Side-chain mutations in a minibinder directed at a Streptomyces ATP grasp protein

Target, an MvdC/MvdD family ATP grasp protein from an unclassified Streptomyces (possibly a single domain): MDDDLVLVVTQLDDVTADLVIEELNGRGTPVVRLDPGDFPHAITMDVHADSGGLSGAIATATRLVDVTTVQSVYWRRPRPYTAPGLTGDDARWAIDQSRYGLGGVLAALPRAGYVQPSMEGP

Starting binder, 77 residues: MSELEEFEARLEELKNFAEGFPEDEIMRYLAETFKRALRLFRKMSPKDKKLFRRMMRPTIAAREEYIREHYGEKFFQ

Predicted complex (target, then binder):
């Protein structure tokens, strides 16, 4: 049902995100880190909209996250998706679409809230 | 129907639906987005199609949610 899971969306080498995740873990808050640079090879995002709303799951090598359980999204510095089979403007377009798509999906979740990048600072 | 055929059919369905609202600038933009995705997808090898589908699923879902929110009574009936 409802959960307090925090989704941290950022690249691997983000020290500020590391500190935030440590703090959340210290508080016992469920947290999952999503590195868009691992997409689509290591992360699967099977989400869809129907008459009942947006549903689906995000899968990593070790975690399966039901998107409806996400209460907060902490956006930092997500790396762009790859654009397999595309070059030039088509690749740039596809990467931009993927970036907006991830943000759009997370913003549409019924309970998700966004946390500003400068929360707590360095 | 395979996952790739289903994805292609869904893109076509979304494109055709969005094209039905030419007076709405946002729906015209979405129609062009789906059209471009379809054109690119159709030219890809099967391996690249699988990766493109995986890459674009969140984007397509976000666009579907926009349509549900603003045109749901017409789209899901």
């Amino acid at each position: 049902m409802d959960d307090d899971l925090v989704l941290v969306v950022t690249q691997l080498d983000d020290v500020t995100a590391d500190l935030v995740i440590e703090e959340l873990n210290g508080r016992g808050t469920p947290v999952v880190r999503l590195d868009p640079g691992d997409f689509p090879h290591a992360i699967t995002m099977d989400v869809h909209a129907d008459s009942g709303g947006l549903s689906g799951a995000i899968a990593t090598a070790t975690r399966l996250v039901d998107v409806t359980t996400v209460q907060s999204v902490y956006w930092r510095r997500p790396r762009p998706y790859t654009a397999p089979g595309l070059t030039g403007d088509d690749a740039r377009w596809a990467i931009d679409q993927s970036r907006y798509g991830l943000g759009g999906v997370l913003a549409a979740l019924p309970r998700a809230g966004y946390v500003q990048p400068s929360m707590e600072g360095p | 129907m395979s996952e790739l055929e289903e994805f292609e059919a869904r893109l076509e369905e979304l494109k055709n639906f969005a094209e039905g609202f030419p007076e709405d600038e946002i729906m015209r933009y979405l129609a062009e987005t789906f059209k471009r995705a379809l054109r690119l997808f159709r030219k890809m090898s099967p391996k690249d199609k699988k990766l493109f589908r995986r890459m674009m699923r969140p984007t397509i879902a976000a666009r579907e949610e926009y349509i549900r929110e603003h045109y749901g009574e017409k789209f899901f009936q």

The site on the target combines a helical surface, running from Asp89 to Val105, with a loop and strand running from Phe39 to Ala49. The binder meets it mainly through helix 3, with additional contacts from helix 2. All structures and binding effects described here are computed, and none has been measured experimentally. Each variant mutates the binder and is compared with the template, the highest-ranking design up to that point.

The first variant, p.Arg54Asn/p.Arg57Lys in helix 3, ranks better than the starting binder. Arg54 hydrogen-bonds to the backbone of target Pro40. Asn54 keeps that bond, adds bonds to the backbone of target Ile43 and Met45, and lies against Thr44, while Lys57 preserves the salt bridge to target Asp46. A short amide probably suits this exposed backbone, although the mutations are not tested separately. Both enter the template.

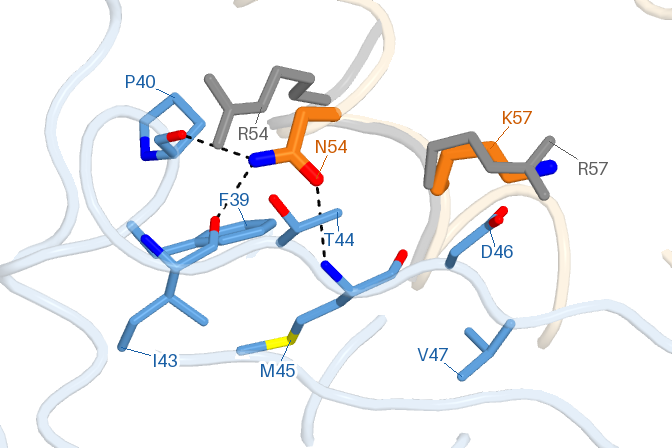
p.Arg54Asn/p.Arg57Lys beside target Pro40, Ile43, Thr44, Met45 and Asp46, with old side chains in gray, new ones in orange and target residues in blue. The close-ups each come from a single predicted structure, whose polar contacts are dashed; only those that persist from model to model count as bonds in the text.

With p.Ala61Leu/p.Tyr66Glu, also in helix 3, predicted affinity increases greatly. Leu61 presents a larger nonpolar surface to target Val47 and His48, which alanine already contacted. Glu66 forms a hydrogen bond to target Tyr100, whereas Tyr66 had no lasting partner. The Asn54 bond to target Met45 is lost, but Lys57 now bonds to that backbone. Either mutation could contribute to the gain, and both are carried forward.

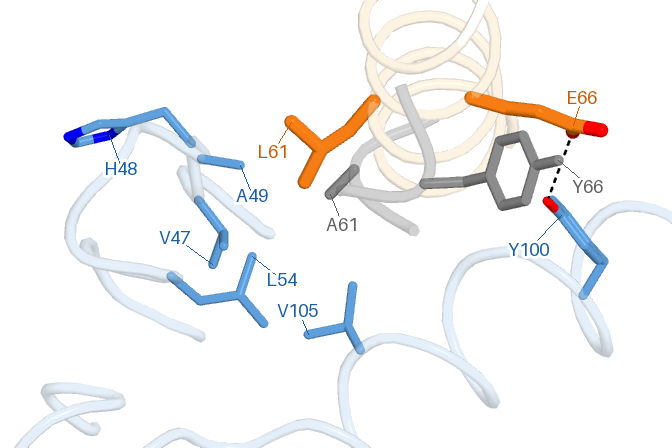
p.Ala61Leu/p.Tyr66Glu with target Val47, His48, Ala49 and Tyr100.

The single mutation p.Asn54Leu is predicted to diminish binding sharply. Leucine is close to asparagine in size, but its side chain cannot hydrogen-bond. The bonds to the backbone of target Pro40 and Ile43 disappear, leaving only a glancing contact with Phe39 and Pro40. This suggests that position 54 depends on polar chemistry, and Asn54 stays.

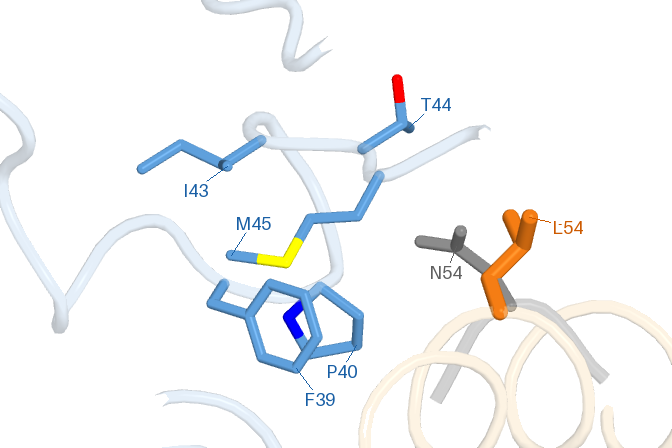
p.Asn54Leu near target Phe39, Pro40, Ile43 and Thr44.

In helix 2, p.Ala37Trp ranks far worse than the template. Alanine only grazes target Trp93, while tryptophan rests against both Trp93 and Gln97. However, binder Phe52 and Met56 lose their own contacts with Trp93. The large ring appears to displace existing packing, and the template keeps alanine.

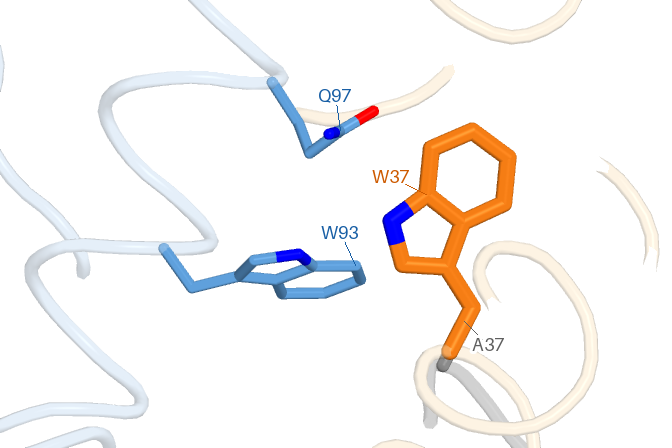
p.Ala37Trp with target Trp93 and Gln97.

Predicted affinity is lower for p.Leu51Tyr/p.Ala62Glu, which is set aside. Tyr51 extends the leucine's contact with target Pro84 to Pro40 and His41, and Glu62 reaches target Gly104 as well as Tyr100. These added contacts do not explain the decline. One possibility is the cost of pressing a carboxylate against a largely nonpolar part of the target helix.

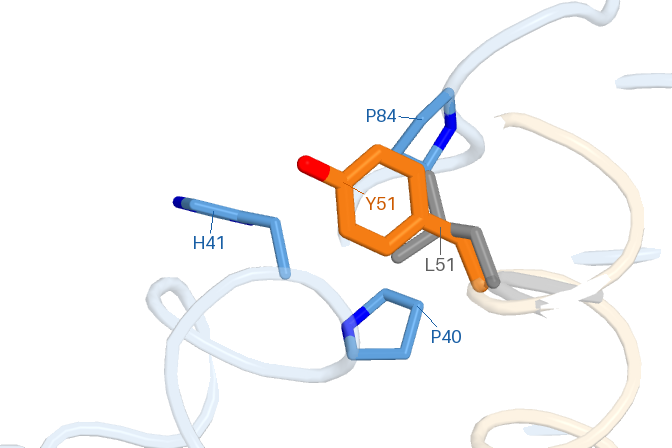
p.Leu51Tyr with target Pro40, His41 and Pro84.

The variant p.Phe52Leu/p.Glu65Arg ranks about level with the template and is not adopted. Phe52 contacts target Leu86 and Trp93, whereas the smaller leucine only brushes Trp93. Binder Ala37 and Met55 pick up contact with that ring, which may compensate. Position 65 stays against target Ala49 despite the charge reversal.

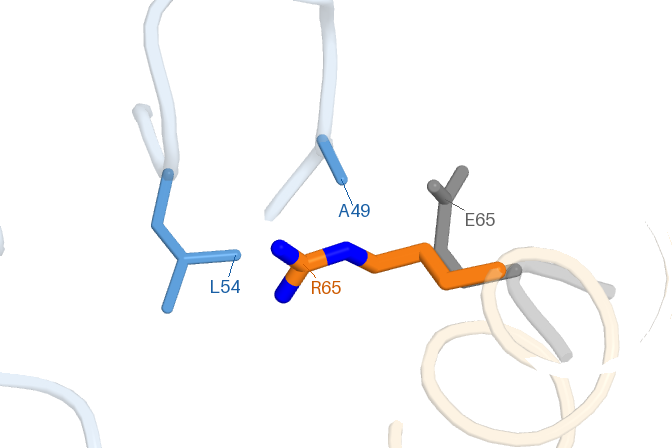
p.Glu65Arg near target Ala49 and Leu54.

For p.Met56Val/p.Lys57Trp, predicted affinity decreases steeply, and the pair is discarded. Met56 spans target Trp93 and Gln97, but the shorter valine reaches only Trp93. Trp57 gives up the lysine's bond to the backbone of target Met45 and finds no stable replacement. Neighboring binder Pro58 also loses target Phe39 and Leu102, so the cost may be spread over several positions.

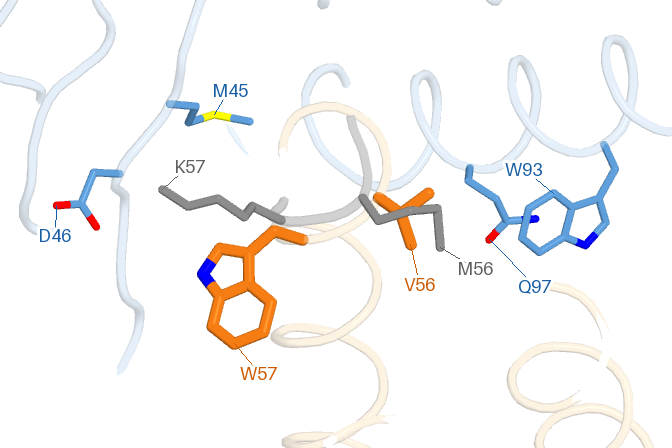
p.Met56Val/p.Lys57Trp with target Met45, Asp46, Trp93 and Gln97.

The combination p.Met55Phe/p.Met56Gly ranks worse and is also dropped. Phe55 retains the methionine's contacts with target Pro40 and Ala94 and exchanges Ala83 for Gln97. Gly56, having no side chain, abandons target Trp93 and Gln97, and binder Pro58 loses Gly101 and Leu102 on the target. Glycine may also destabilize helix 3, but the effects of the two mutations cannot be separated.

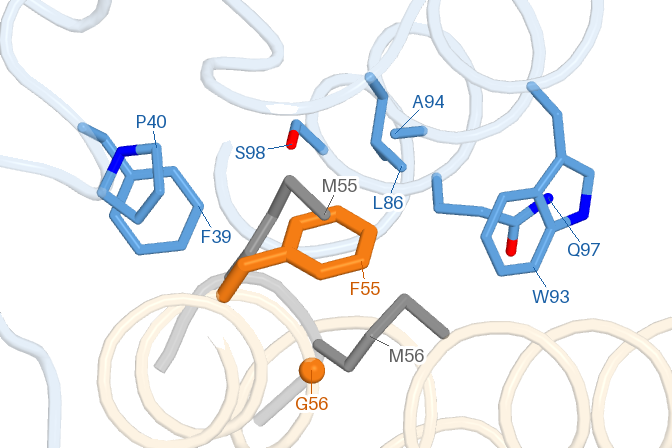
p.Met55Phe/p.Met56Gly with target Pro40, Trp93, Ala94 and Gln97.

On its own, p.Ala62Met is predicted to boost binding. Alanine contacts only target Tyr100. Methionine lies along Tyr100, Gly101, Gly104 and Val105, and a backbone hydrogen bond with Tyr100 appears. The glycines leave a shallow hollow in the target helix that a flexible, nonpolar side chain can plausibly fill, and that may have suited the earlier glutamate poorly. Met62 joins the template.

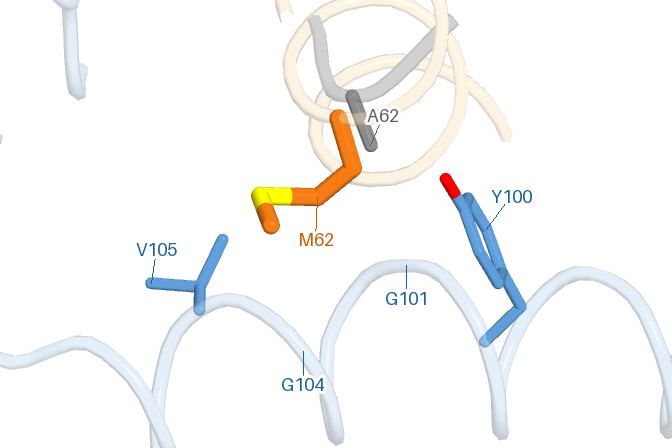
p.Ala62Met with target Tyr100, Gly101, Gly104 and Val105.

Predicted affinity is essentially unchanged by p.Met55Leu/p.Lys74Glu. Leu55 reproduces the methionine's contacts with target Pro40 and Ala94, as might be expected of an aliphatic residue of similar size. Position 74, in a binder loop, has no persistent contact with the target as either lysine or glutamate. The template is retained.

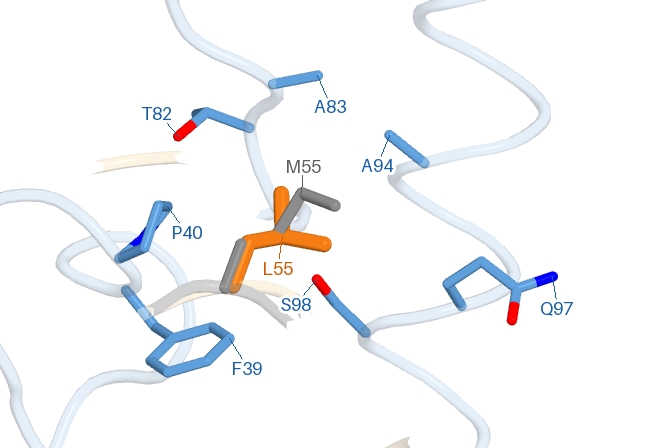
p.Met55Leu near target Phe39, Pro40 and Ala94.

The variant p.Leu51Ile/p.Glu66Phe makes no appreciable difference to the ranking and is not kept. Leu51 now contacts target Pro40, His41 and Pro84, of which isoleucine holds only Pro40. Phe66 replaces the hydrogen bond to target Tyr100 with a marginal contact, and the backbone bond between Met62 and Tyr100 also goes. Neither bond appears essential in this setting.

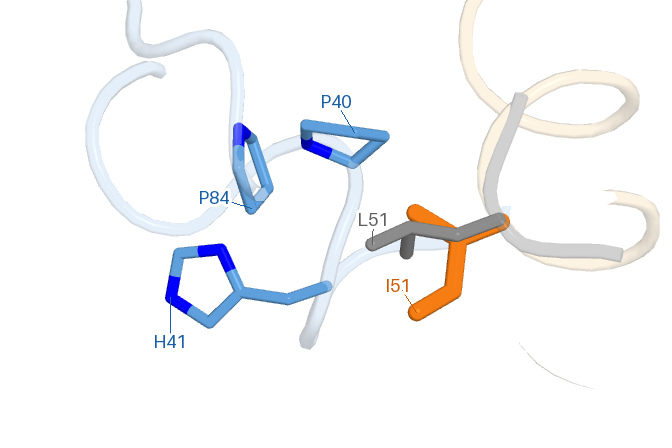
p.Leu51Ile with target Pro40, His41 and Pro84.

The pair p.Met56Lys/p.Glu65Tyr ranks much worse, so the template stands. Lys56 makes only faint contact with target Trp93 and Gln97, and Tyr65 leaves target Ala49. Binder Arg36 also loses its bond to the backbone of target Asp89. Lysine has the length of methionine, but its charged tip probably favors solvent over this surface. The tyrosine may share responsibility.

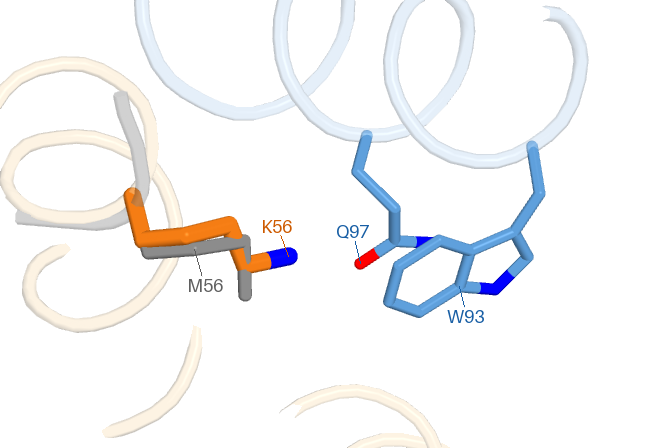
p.Met56Lys with target Trp93 and Gln97.

Predicted affinity decreases with p.Met55Phe/p.Thr59Val, and neither mutation is retained. Phe55 adds target Pro84 and Ser98 to the Pro40 and Ala94 contacts, but binder Met56 loses Trp93 and Gln97. Val59 lies against target Gln97 and Gly101, yet lacks the hydroxyl with which threonine bonds to the Gln97 backbone. Crowding by the ring and loss of that bond are both plausible causes.

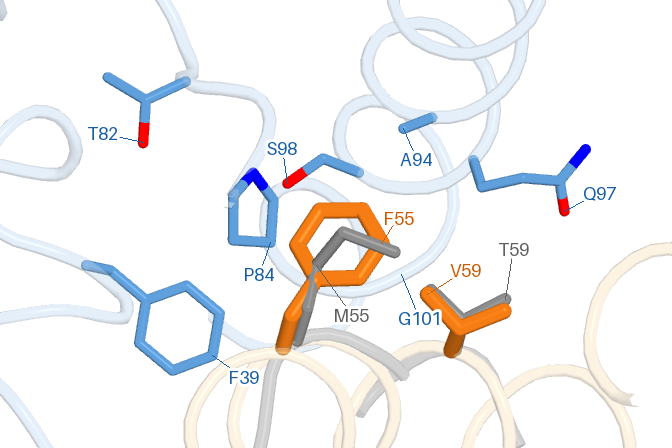
p.Met55Phe/p.Thr59Val with target Pro84, Ala94, Gln97, Ser98 and Gly101.

With p.Leu51Phe/p.Glu66Gln, predicted affinity stays about the same, as does the template. Phenylalanine covers target Pro40, His41 and Pro84 just as leucine does, so there seems to be room for a ring here. Gln66 gives up the hydrogen bond and only skims target Tyr100. This second neutral result suggests that the earlier large gain may owe more to Leu61 than to Glu66, though neither is isolated.

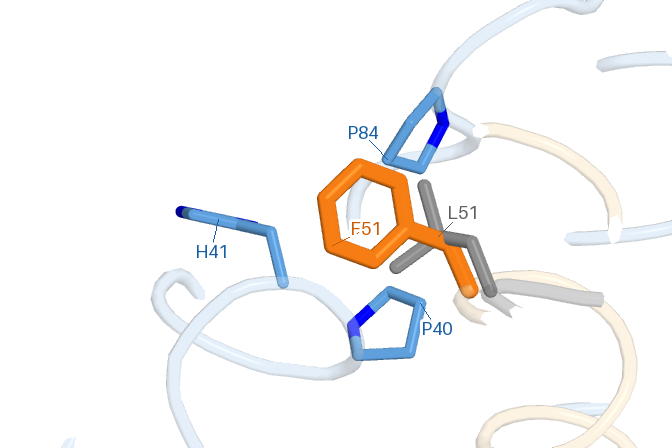
p.Leu51Phe with target Pro40, His41 and Pro84.

The variant p.Thr33Met/p.Met55Tyr is predicted to diminish binding substantially and is rejected. In helix 2, Met33 turns the threonine's slight contact with target Trp93 and Gln97 into close packing. Tyr55 keeps target Pro40 but moves from Ala94 toward Phe39, Ala83 and Pro84. Binder Ala37 and Phe52 lose Trp93, and Met62 loses its backbone bond to Tyr100. Added bulk at either position may unseat neighboring side chains.

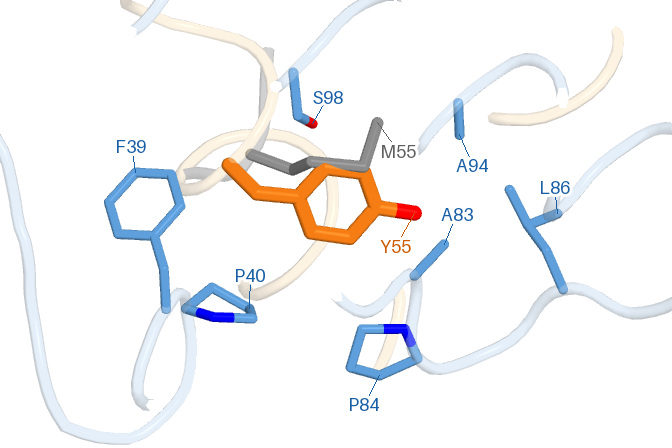
p.Met55Tyr with target Phe39, Pro40, Ala83, Pro84 and Ala94.

Predicted affinity is lower with p.Leu51Glu alone. Where leucine sits against target Pro40, His41 and Pro84, glutamate makes only fleeting contact. A charged group is probably a poor match for a patch framed by proline rings, given that variants with isoleucine or phenylalanine here are neutral. Leu51 remains.

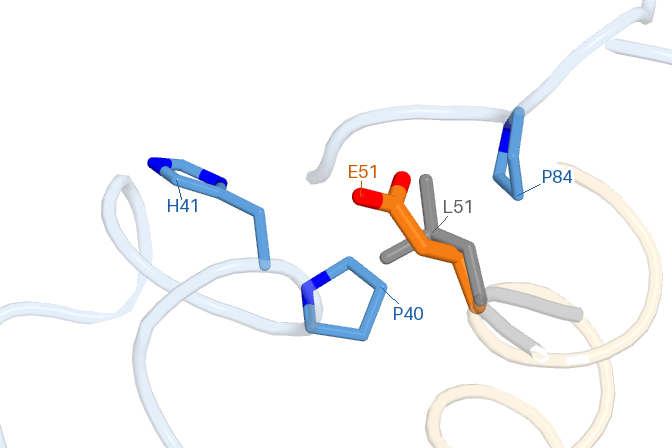
p.Leu51Glu with target Pro40, His41 and Pro84.

The variant p.Met55Glu/p.Pro58Val ranks far below the template and is discarded. No reliable binding geometry emerges, so its contacts cannot be described. In the template, Met55 lies against target Pro40 and Ala94, and Pro58 nestles among target Phe39, Met45, Gly101 and Leu102. A charge in this nonpolar region could be disruptive, as could a change in helix shape on removing the proline.

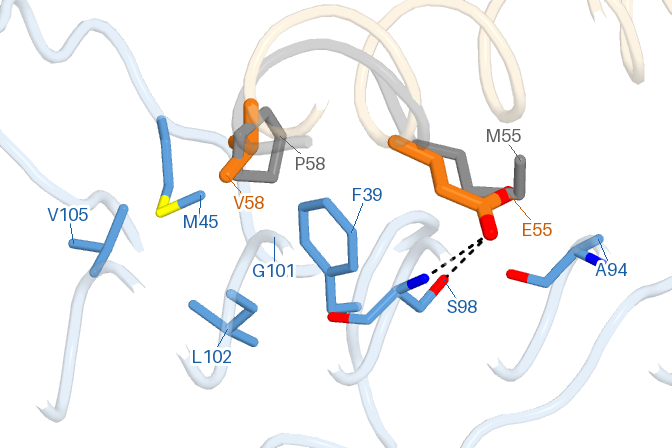
p.Met55Glu/p.Pro58Val with target Phe39, Met45, Ala94, Gly101 and Leu102.

The ranking is practically unaffected by p.Arg63Trp/p.Glu65Val, which is not carried forward. Trp63 leans on target Tyr100 as arginine does, while Val65 loosens the contact with target Ala49. No other contacts change, suggesting that both positions have some latitude in size and charge.

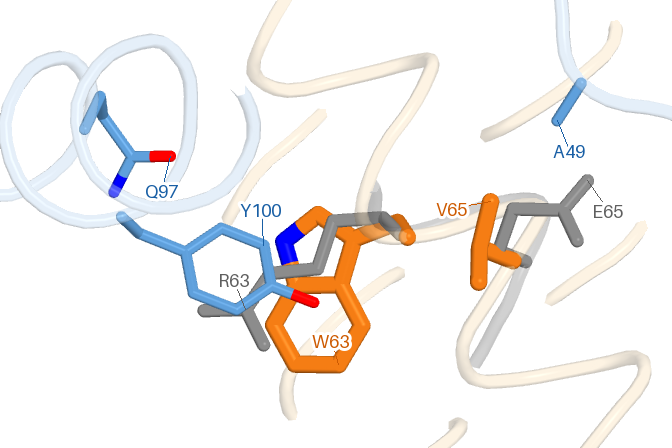
p.Arg63Trp/p.Glu65Val with target Ala49, Gln97 and Tyr100.

For p.Thr33Gly/p.Asn54Arg, predicted affinity decreases. Gly33 keeps a slight contact with target Trp93 but none with Gln97. The restored Arg54 bonds to the backbone of target Pro40 and His41 but loses Ile43 and Thr44, and binder Lys57 no longer bonds to target Met45. This agrees with a preference for asparagine, although glycine in helix 2 may carry its own cost. The template is unchanged.

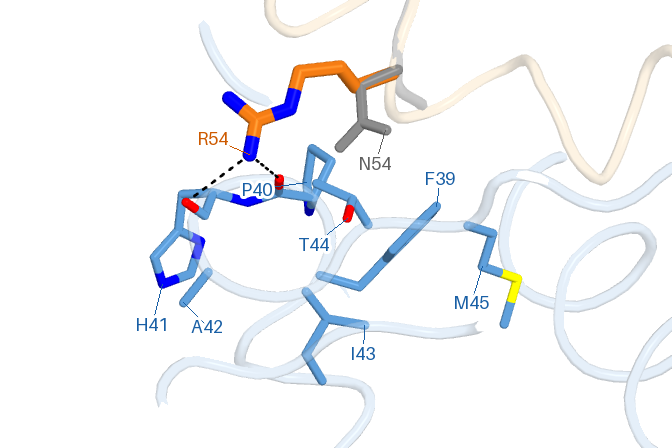
p.Asn54Arg with target Pro40, His41, Ile43, Thr44 and Met45.

The best design overall is therefore p.Arg54Asn/p.Arg57Lys/p.Ala61Leu/p.Ala62Met/p.Tyr66Glu. It ranks far better than the starting binder, and its interface is predicted with confidence.

Final binder: MSELEEFEARLEELKNFAEGFPEDEIMRYLAETFKRALRLFRKMSPKDKKLFRNMMKPTILMREEEIREHYGEKFFQ

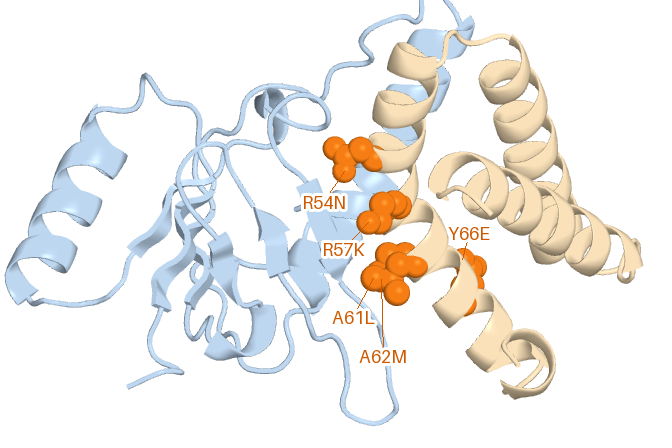
The whole final complex, with the target in pale blue, the binder in pale orange and the side chains that differ from the start as orange spheres.

Against this target, the predictions favor a binder whose helix 3 combines backbone hydrogen bonds with well-fitted nonpolar side chains. The clearest individual preferences are a short polar amide at position 54, facing the backbone of target Pro40 and Ile43, and a flexible nonpolar residue at 62, over target Gly101, Gly104 and Val105. Position 51 favors a nonpolar residue against target Pro40 and Pro84. Evidence from paired mutations supports leucine at 61 against target Val47 and His48, methionine or leucine at 55, and methionine at 56 across target Trp93 and Gln97. It also supports keeping Lys57 and Thr59 for their backbone bonds and Pro58 for its central fit. In helix 2, Arg36 maintains a salt bridge to target Asp90 and, with Leu40, flanks Trp93, although neither is varied. Positions 52, 63, 65, 66 and 74 accept at least some substitutions.

The predictions disfavor leucine at 54, glutamate at 51 and tryptophan at 37. Less directly, they argue against aromatic rings at 55, short side chains at 56 and charges at 55, 56 or 62. A larger side chain appears to help where it fills open space, but not where it displaces residues already seated around target Trp93.